Target, a haloacid dehalogenase-like hydrolase from the Terrabacteria group: MIKLMIPGKGVVALEVLVLDFNGTLALDGNMLESVREHLRRLALLMDIHILTSDTFGTVKRQCQGLPVQVNVLSSSNHTKEKADYVLNFNPDHVVAVGNGANDQLMLEKAFLGIGVIGFEGACTSALLSSDVIVKDIEDAFGLLLKPQRLKATLRQ
Starting binder, a 68-residue minibinder: MRRRKTEEEVDVALQRFLARRLRSFVRGAPGVKKVTMKVEKLGDAVFRVTIESDKPGTDLIFDIDLNQ

Structure prediction before any mutation:
């Protein structure tokens, strides 16, 4: 868990990390090189959940040996399904990270929604639903691994 | 003489600046649905930012010095 004191919100305990895969952790369906090591470090702090359509099982293969849960989306409405996944936890303890239009509701419902531009870009609906926008996934991980940096970013 | 930012302070300032600029870009360009961004470090706290979108003629390129 990551604990912060945020002025106006009090003590915050971040326990669950919900991540989109394509466009967020990956470029062209392939996990970015640094992501594996960052996920191992973050798993010491949070329960990590990756949400994906994964029609060909490629995400599960790429996540073999990582301390994460891969959750395959099954409905025709991924936007709602991702948001419902966040709401299965206490959303006050959830960080959600994404870049696409179908991430907009989960980014809004989580305590902390992080919109990632990344190499594939980001949909404007996801950016507008985010509490924080970062230029790449490494910066998103940096905020979580250095929580005083996250506190400074949210202080405004 | 002004105090120069630490590396962490630069990272936070950059992140906050980019978030404000992207929100402003998106709000000022109705019809844009997807954006990409490239950030190139030119110096200690100096960055070149390129914002591109799915709509022709919306691209921006600029430099920012976060110690200014």
């Amino acid at each position: 868990m990551i604990k912060l004191m945020i002025p106006g919100k009090g003590v915050v305990a971040l326990e669950v990390l919900v991540l989109d895969f394509n466009g967020t952790l990956a470029l062209d369906g392939n996990m970015l090189e640094s992501v594996r090591e960052h996920l191992r470090r973050l798993a010491l702090l949070m329960d990590i959940h990756i949400l994906t359509s994964d029609t060909f099982g490629t995400v599960k293969r790429q996540c073999q040996g990582l301390p994460v849960q891969v959750n395959v989306l099954s409905s025709s409405n991924h936007t709602k399904e991702k948001a419902d996944y966040v709401l299965n936890f206490n959303p006050d303890h959830v960080v959600a990270v994404g870049n696409g239009a179908n991430d907009q509701l989960m980014l809004e419902k989580a305590f902390l929604g992080i919109g990632v531009i990344g190499f594939e870009g980001a949909c404007t609906s996801a950016l507008l639903s985010s509490d924080v926008i970062v230029k790449d996934i490494e910066d998103a991980f940096g905020l979580l691994l250095k929580p005083q940096r996250l506190k400074a970013t949210l202080r405004q | 003489m002004r105090r120069r930012k630490t590396e962490e302070e630069v990272d936070v300032a950059l992140q906050r600046f980019l978030a404000r600029r992207l929100r402003s870009f998106v709000r000022g360009a109705p019809g844009v649905k997807k954006v990409t961004m490239k950030v190139e470090k030119l110096g200690d706290a100096v960055f070149r930012v390129t914002i591109e979108s799915d709509k022709p003629g919306t691209d921006l390129i600029f430099d920012i010095d976060l110690n200014q």

Every structure and every effect on binding described here was computed by a model; nothing was measured at the bench.

### Mutant 1: Val39Ile

The first mutant carried Val39Ile, in strand 1 of the binder, and was compared with the starting design, which served as the first reference. Predicted affinity decreased sharply. In the reference, Val39 rested against the target's Lys135. With Ile39 the model could not settle on a reliable bound arrangement, so there were no new contacts to read. Isoleucine is only slightly larger than valine and just as greasy, so crowding is a possible reason, but the contacts do not establish it. The reference stayed as it was.

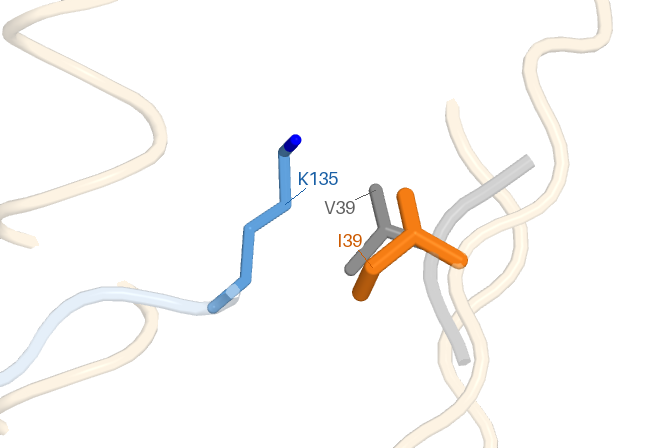
Val39Ile beside the target's Lys135, with the old side chain in gray, the new one in orange and the target's residue in blue. These views use one predicted model apiece and draw its polar contacts as dashes; the discussion ignores those that don't recur across predictions.

### Mutant 2: Leu14Gly/Lys33Asp

This mutant joined Leu14Gly, in helix 1, to Lys33Asp, in the loop between helix 1 and strand 1. It was a far poorer predicted binder than the reference. Leu14 had made only slight contact with the target's Lys135, whereas Lys33 had paired with Thr124 of the target, backbone to backbone. No trustworthy bound pose came back for the double mutant. One substitution removed a greasy side chain and the other reversed a charge; either might have done the harm, and this pair cannot separate them. The starting design remained the reference.

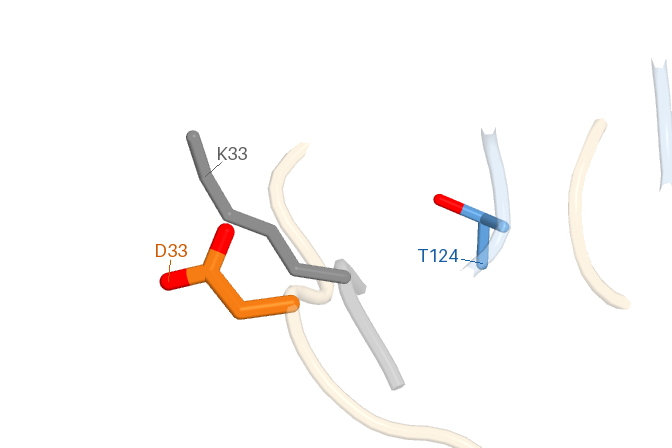
Lys33Asp near the target's Thr124, with the variant laid onto the reference's pose.

### Mutant 3: Thr36Ala

Thr36Ala changed a residue in strand 1, and computed binding went down. Thr36 had sat against Gly121 of the target. The smaller Ala36 made only light contact with Ile117 and Gly121. Elsewhere, the binder's Gln15 gained contact with the target's Val134, but that did not make up the difference. The likely reason is size: alanine has less surface to offer this stretch of the target. The reference was unchanged.

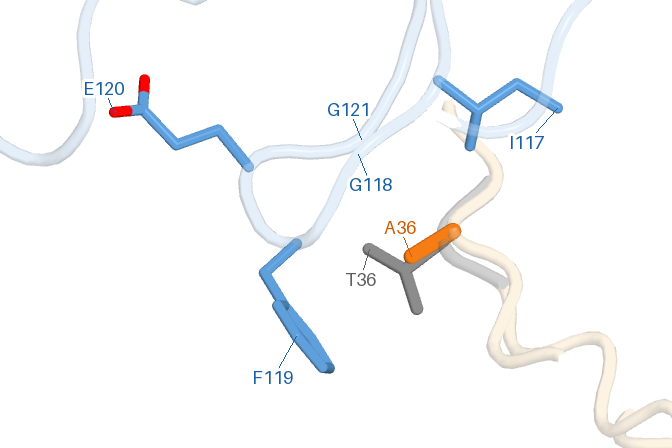
Thr36Ala beside the target's Ile117, Gly118, Phe119, Glu120 and Gly121.

### Mutant 4: Arg23Ile/Arg27Ile

Two arginines of helix 1 were replaced together, Arg23Ile and Arg27Ile, and the pair was predicted to diminish binding severely. In the reference, the side chain of Arg23 hydrogen-bonded to the backbone of the target's Ser130 and Asp131 and also lay along Ile133. Arg27 only grazed Leu128. The model found no dependable pose for the mutant. Isoleucine can touch greasy neighbors but cannot form side-chain hydrogen bonds, so the loss of those made by Arg23 is a plausible cause. The share owed to Arg27 is unknown. The reference carried on without these changes.

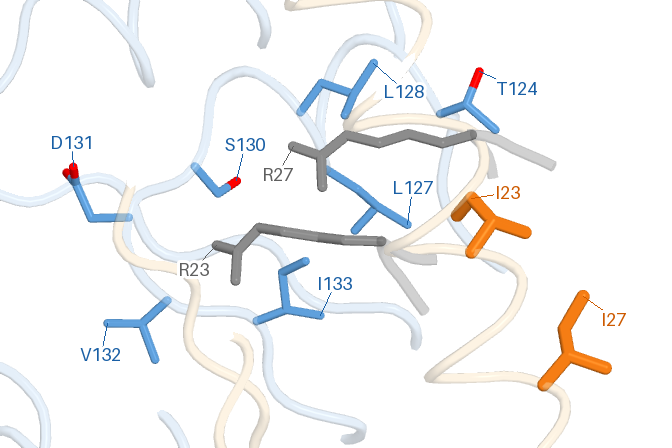
Arg23Ile and Arg27Ile near the target's Thr124, Leu127, Leu128, Ser130, Asp131, Val132 and Ile133.

### Mutant 5: Arg23Lys

Here Arg23Lys stood alone, and predicted affinity was essentially unchanged. Lys23 kept a side-chain hydrogen bond to the backbone of the target's Ser130, though the one to Asp131 was gone. It still lay against Ile133 and added contact with Leu128, while the binder's Ala19 also came to touch Ile133. Lysine keeps the positive charge and a long side chain, which probably explains why the swap was tolerated. With no gain to show, the mutant did not replace the reference.

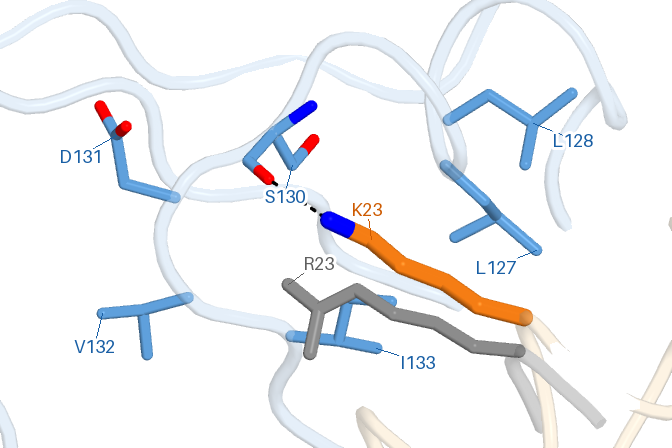
Arg23Lys near the target's Leu127, Leu128, Ser130, Asp131, Val132 and Ile133.

### Mutant 6: Val26His/Thr36Val

Val26His, in helix 1, was combined with Thr36Val, in strand 1. The double mutant was expected to hurt binding badly. Val26 had been in contact with the target's Thr124 and Leu128, and Thr36 with Gly121. The prediction offered no pose firm enough to show what replaced those contacts. Histidine is more polar than valine and may suit the neighborhood of Leu128 poorly, but Thr36Val changed at the same time, so the blame cannot be assigned. The reference still stood.

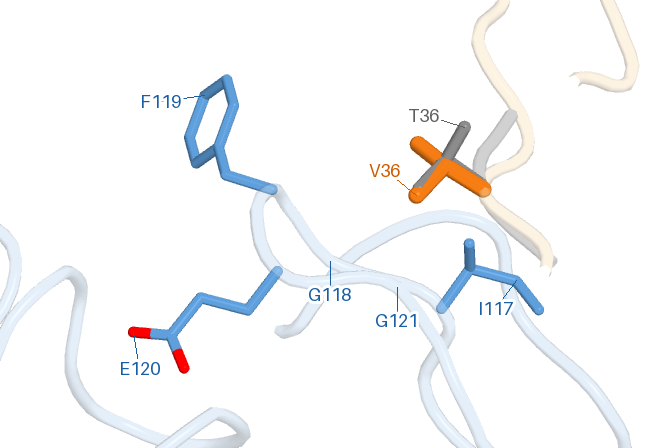
Thr36Val near the target's Ile117, Gly118, Phe119, Glu120 and Gly121, with the variant laid onto the reference's pose.

### Mutant 7: Val35Ala

Val35Ala, at the beginning of strand 1, made a poorer predicted binder. Val35 had shared a backbone-to-backbone hydrogen bond with the target's Ala122; Ala35 made only faint contact there. Two more contacts disappeared: the hydrogen bond from the side chain of Gln15 to the backbone of Ile133, and the touch of Met37 on Lys135. Leu22 gained contact with Leu127. Alanine has a backbone too, so the lost bond was not a direct loss of side-chain chemistry. The smaller side chain may have let the strand settle differently. The reference was kept.

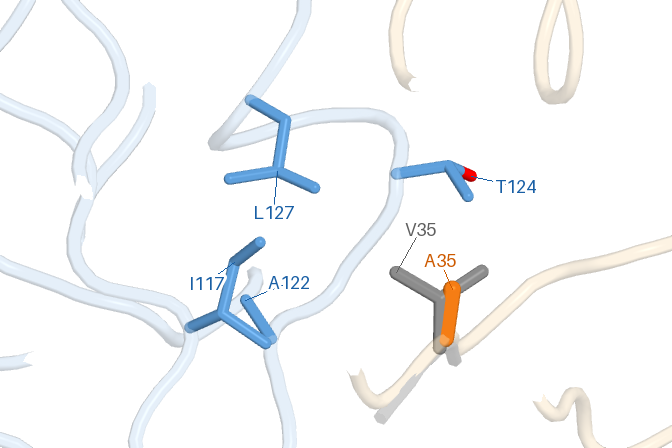
Val35Ala near the target's Ile117, Ala122, Thr124 and Leu127.

### Mutant 8: Glu8Asp/Val26Ile

This mutant paired Glu8Asp with Val26Ile, both in helix 1, and computed binding went up. Glu8 had only brushed against the target's Gln148 and Arg149, while Asp8 formed salt bridges with Lys146 and Arg149. Ile26 kept the contacts of Val26 with Thr124 and Leu128 and added Leu127. Opposite charges at one site and a larger greasy surface at the other both fit the gain, though the pair does not show how much each contributed. Both substitutions were carried forward, and this mutant became the new reference.

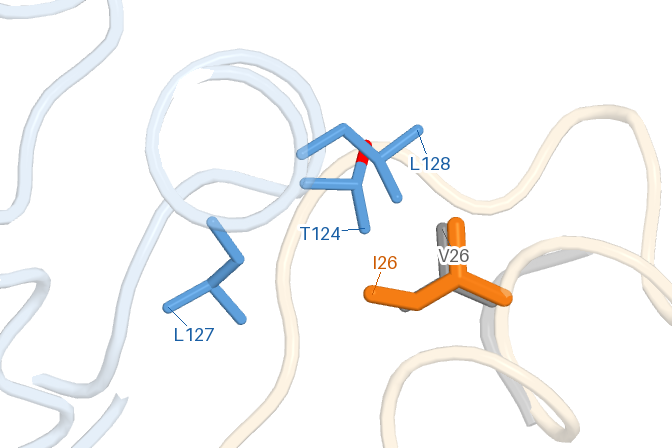
Val26Ile near the target's Thr124, Leu127 and Leu128.

### Mutant 9: Gln15Asn

Gln15Asn, in the middle of helix 1, left predicted affinity about where it was. In the new reference, Gln15 touched the target's Val134 and Leu143 and hydrogen-bonded to Thr153. Asn15, which is shorter, made only marginal contact with Ile133, Val134 and Asp139. Meanwhile Asp8 gained contact with Arg149, and Arg16 with Thr153. Those gains may have offset what the shorter side chain gave up. The reference did not change.

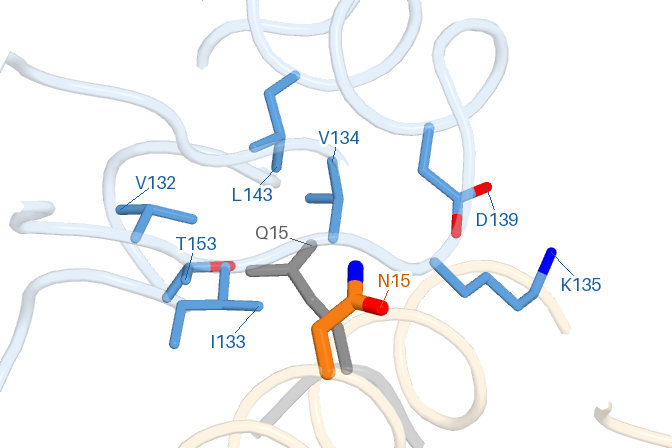
Gln15Asn near the target's Val132, Ile133, Val134, Lys135, Asp139, Leu143 and Thr153.

### Mutant 10: Lys34His

Lys34His altered the loop just ahead of strand 1, and predicted affinity fell by a large margin. The side chain of Lys34 had hydrogen-bonded to the backbone of the target's Glu120 and lain against Gly121. His34 held no lasting contact with the target. Two neighbors suffered as well: Val12 lost its contact with Ala152, and Thr36 its contact with Gly121. Histidine is shorter than lysine and usually carries less positive charge, so it may simply have failed to replace the lysine's reach and hydrogen bond. The reference kept Lys34.

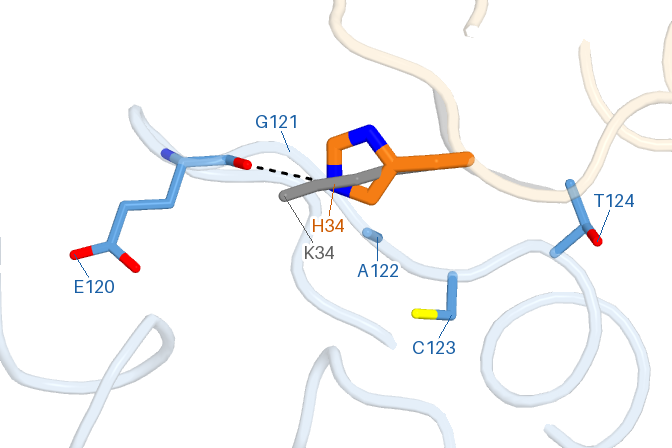
Lys34His near the target's Glu120, Gly121, Ala122, Cys123 and Thr124.

### Mutant 11: Gln15Leu/Val39Ile

Gln15Leu, in helix 1, was tested together with Val39Ile, in strand 1. The result was a much poorer predicted binder. Gln15 had touched the target's Val134 and Leu143 and hydrogen-bonded to Thr153, and Val39 had rested on Lys135. In the mutant the binder was placed differently, and neither new side chain held steady contact with the target. Val39Ile had already come with a large predicted loss by itself, in the starting design, so it may account for much of this one. Leucine also cannot hydrogen-bond through its side chain, but its separate effect is untested. The reference was retained.

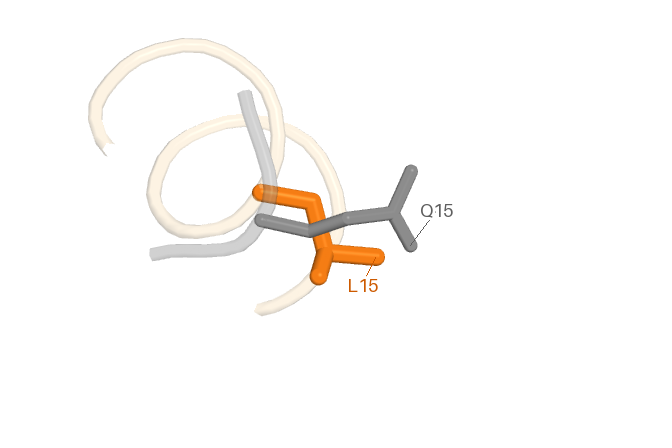
Gln15Leu with the old binder laid onto the new pose; no target residue is close enough to be drawn.

### Mutant 12: Leu14Trp

With Leu14Trp, in helix 1, predicted affinity decreased. Leu14 had made slight contact with the target's Lys135, and the much larger Trp14 pressed firmly against it. Other contacts appeared too: Asp8 with Arg149, Leu18 with Lys135 and Leu22 with Ile133. Against these, Val39 lost its contact with Lys135. The tryptophan's bulk may have pushed Val39 aside, but on balance the contacts do not explain the poorer result. The case is a reminder that more contacts need not mean better predicted binding. The reference stayed in place.

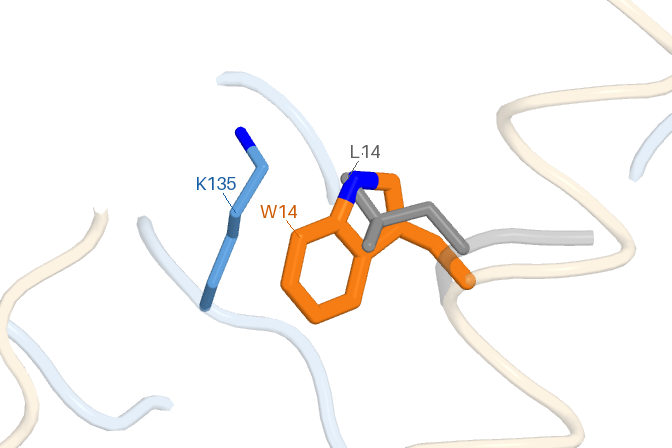
Leu14Trp beside the target's Lys135.

### Mutant 13: Leu18Tyr

Leu18Tyr also lay in helix 1, and it was predicted to boost binding. Leu18 had only skimmed the target's Lys135. Tyr18 settled against Val134, and its side chain hydrogen-bonded to the backbone of Lys135. The hydrogen bond between Gln15 and Thr153 was lost along the way. Tyrosine combines a broad aromatic ring with a polar hydroxyl, which probably suits a spot offering both a greasy side chain and exposed backbone. Leu18Tyr joined Glu8Asp and Val26Ile in the new reference.

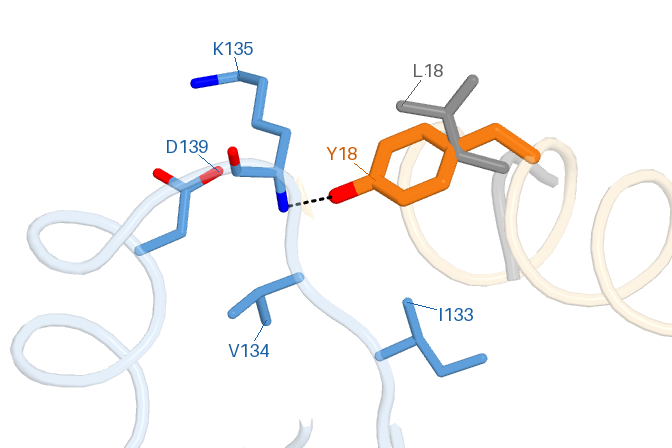
Leu18Tyr near the target's Ile133, Val134, Lys135 and Asp139.

### Mutant 14: Asp8Gly/Arg16Gly

Asp8Gly and Arg16Gly together stripped two charged side chains from helix 1, and computed binding went down steeply. Asp8 had formed salt bridges with the target's Lys146 and Arg149. The side chain of Arg16 had hydrogen-bonded to the backbone of Ala152, Thr153 and Arg155. Gly8 merely grazed Arg149, and Gly16 made no stable contact. Gln15 gained contact with Val134 but lost its hydrogen bond to the backbone of Ile133. Glycine has no side chain with which to replace either set of polar contacts, a likely reason for the drop, although the two sites cannot be ranked. The reference kept both residues.

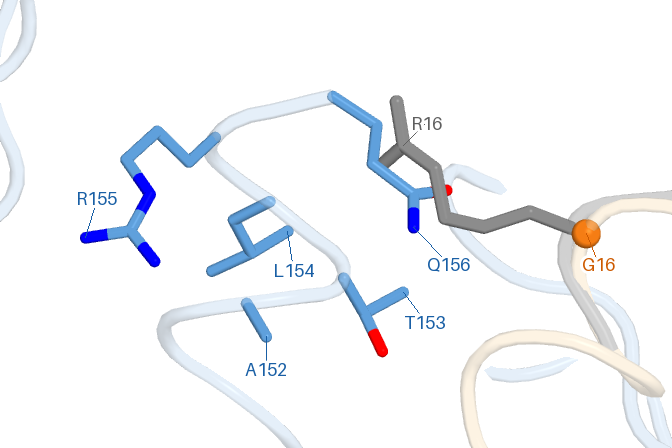
Arg16Gly near the target's Ala152, Thr153, Leu154, Arg155 and Gln156.

### Mutant 15: Leu22Met/Val32Ile

Leu22Met, in helix 1, was joined to Val32Ile, in the following loop. This mutant was expected to hurt binding greatly. Leu22 had nestled between the target's Ile117 and Ile133, while Met22 touched Thr124 instead. Val32 had made a hydrogen bond from its backbone to Thr124, and Ile32 kept no steady contact. The whole binder shifted, and Arg16 lost its hydrogen bond to the backbone of Thr153. Both new side chains are still greasy, so polarity does not explain the loss. A poorer fit is possible, but its source is unresolved. The reference was not replaced.

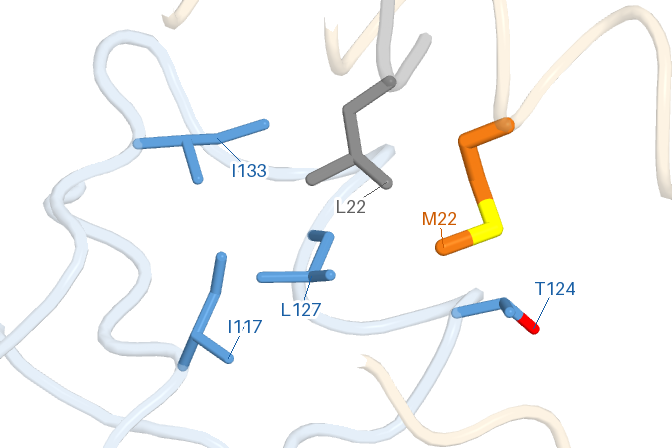
Leu22Met near the target's Ile117, Thr124, Leu127 and Ile133.

### Mutant 16: Leu22Pro/Lys34Asn

Leu22Pro, in helix 1, came with Lys34Asn, in the loop, and the combination was a far weaker predicted binder. Leu22 had touched the target's Ile117 and Ile133; the side chain of Lys34 had hydrogen-bonded to the backbone of Glu120 and rested on Gly121. No bound pose could be predicted with confidence. Asparagine is shorter than lysine and uncharged, so losing the lysine's contacts may have contributed, in keeping with the earlier Lys34His result. Proline may have done harm as well, since it fits poorly within a helix. The reference was untouched.

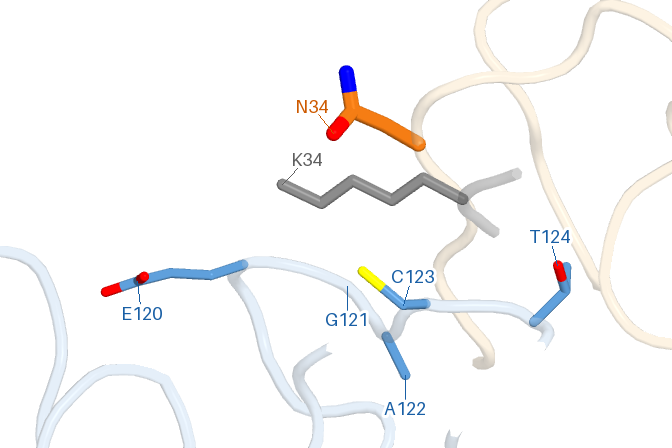
Lys34Asn near the target's Glu120, Gly121, Ala122, Cys123 and Thr124, with the variant laid onto the reference's pose.

### Mutant 17: Asp8Tyr/Arg16Glu

Positions 8 and 16 of helix 1 changed together again, this time as Asp8Tyr and Arg16Glu, and binding was predicted to diminish strongly. Tyr8 lay against the target's Gln148 and Arg149, and its side chain hydrogen-bonded to the backbone of Gln148, but the salt bridges of Asp8 with Lys146 and Arg149 were gone. Glu16 made only weak contact with Ala152 and Thr153, without the backbone hydrogen bonds of Arg16. The loss of these charged and polar contacts is a reasonable explanation, shared between the two sites in unknown proportion. The reference was kept.

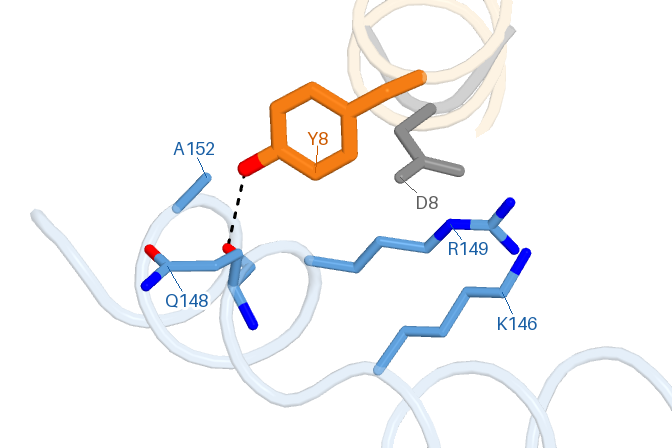
Asp8Tyr near the target's Lys146, Gln148, Arg149 and Ala152.

### Mutant 18: Gln15Tyr/Ala19Trp

Gln15Tyr and Ala19Trp placed two large aromatic residues in helix 1, and the mutant was a poorer predicted binder. Tyr15 touched the target's Val134, Asp139, Leu143 and Thr153 and hydrogen-bonded to Asp139. Trp19 lay against Ile133, which Ala19 had scarcely reached. The cost fell elsewhere: Gln15's hydrogen bond to the backbone of Ile133 was gone, Tyr18 lost both Val134 and its bond to the backbone of Lys135, and Arg23 lost contact with Ile133. The added bulk probably displaced these neighbors, though the pair does not show which aromatic was responsible. The reference remained unchanged.

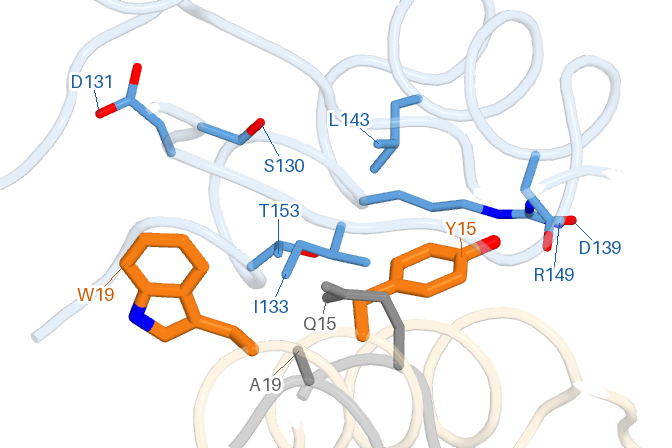
Gln15Tyr and Ala19Trp near the target's Ser130, Asp131, Ile133, Asp139, Leu143, Arg149 and Thr153.

### The final design

The overall best was the mutant that added Leu18Tyr to Glu8Asp and Val26Ile. Its computed binding was far better than that of the starting design, and its interface was predicted with confidence.

Final binder: MRRRKTEDEVDVALQRFYARRLRSFIRGAPGVKKVTMKVEKLGDAVFRVTIESDKPGTDLIFDIDLNQ

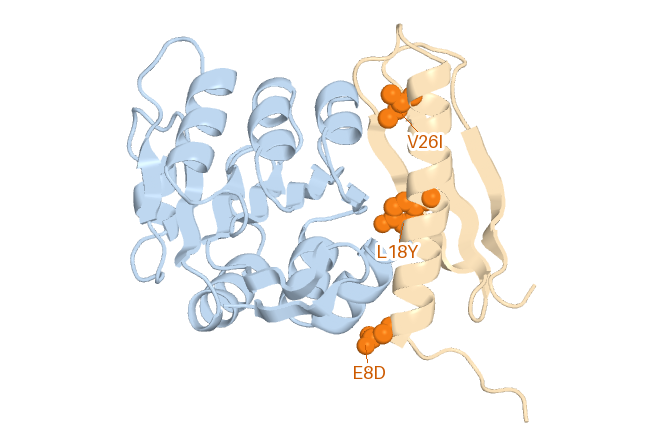
The whole final complex, with the target in pale blue, the binder in pale orange and the side chains that differ from the start shown as orange spheres.

### What this target wants from a binder

The predictions favor a helix that places charged, polar and greasy side chains each against a matching partner, followed by a loop and strand that are changed sparingly.

At the start of the helix, position 8 favors a short acid facing the target's Lys146 and Arg149, and Asp11 also forms a salt bridge with Arg149. Position 16 favors arginine, which reaches the backbone of Ala152, Thr153 and Arg155. Glycine at both 8 and 16, or tyrosine at 8 with glutamate at 16, came with large predicted losses, but those sites were always changed together. Position 23 favors a long, positively charged side chain: arginine and lysine scored alike, and isoleucine appeared only in a failing pair.

Position 18 gives the clearest gain, since tyrosine improved the prediction alone by meeting Val134 and the backbone of Lys135. Position 26 favors a greasy side chain against Thr124, Leu127 and Leu128. Isoleucine came with a gain and histidine with a loss, each alongside another change. Leucine is the safest choice at 22, though its replacements were tested only in pairs. Position 15 tolerates asparagine; leucine and tyrosine there came only in losing pairs.

In the loop, Lys34 appears hard to replace, for histidine alone brought a large predicted loss. Val32 and Lys33 meet Thr124 through their backbones, so a change there may matter even when the side chain seems idle. In the strand, keep Val35, Thr36 and Val39: alanine at 35 or 36 weakened predicted binding, and even the small step to isoleucine at 39 was costly.

Above all, avoid bulk that disturbs good neighbors. Tryptophan at 14, and the aromatic pair at 15 and 19, gained contacts of their own yet lowered predicted affinity.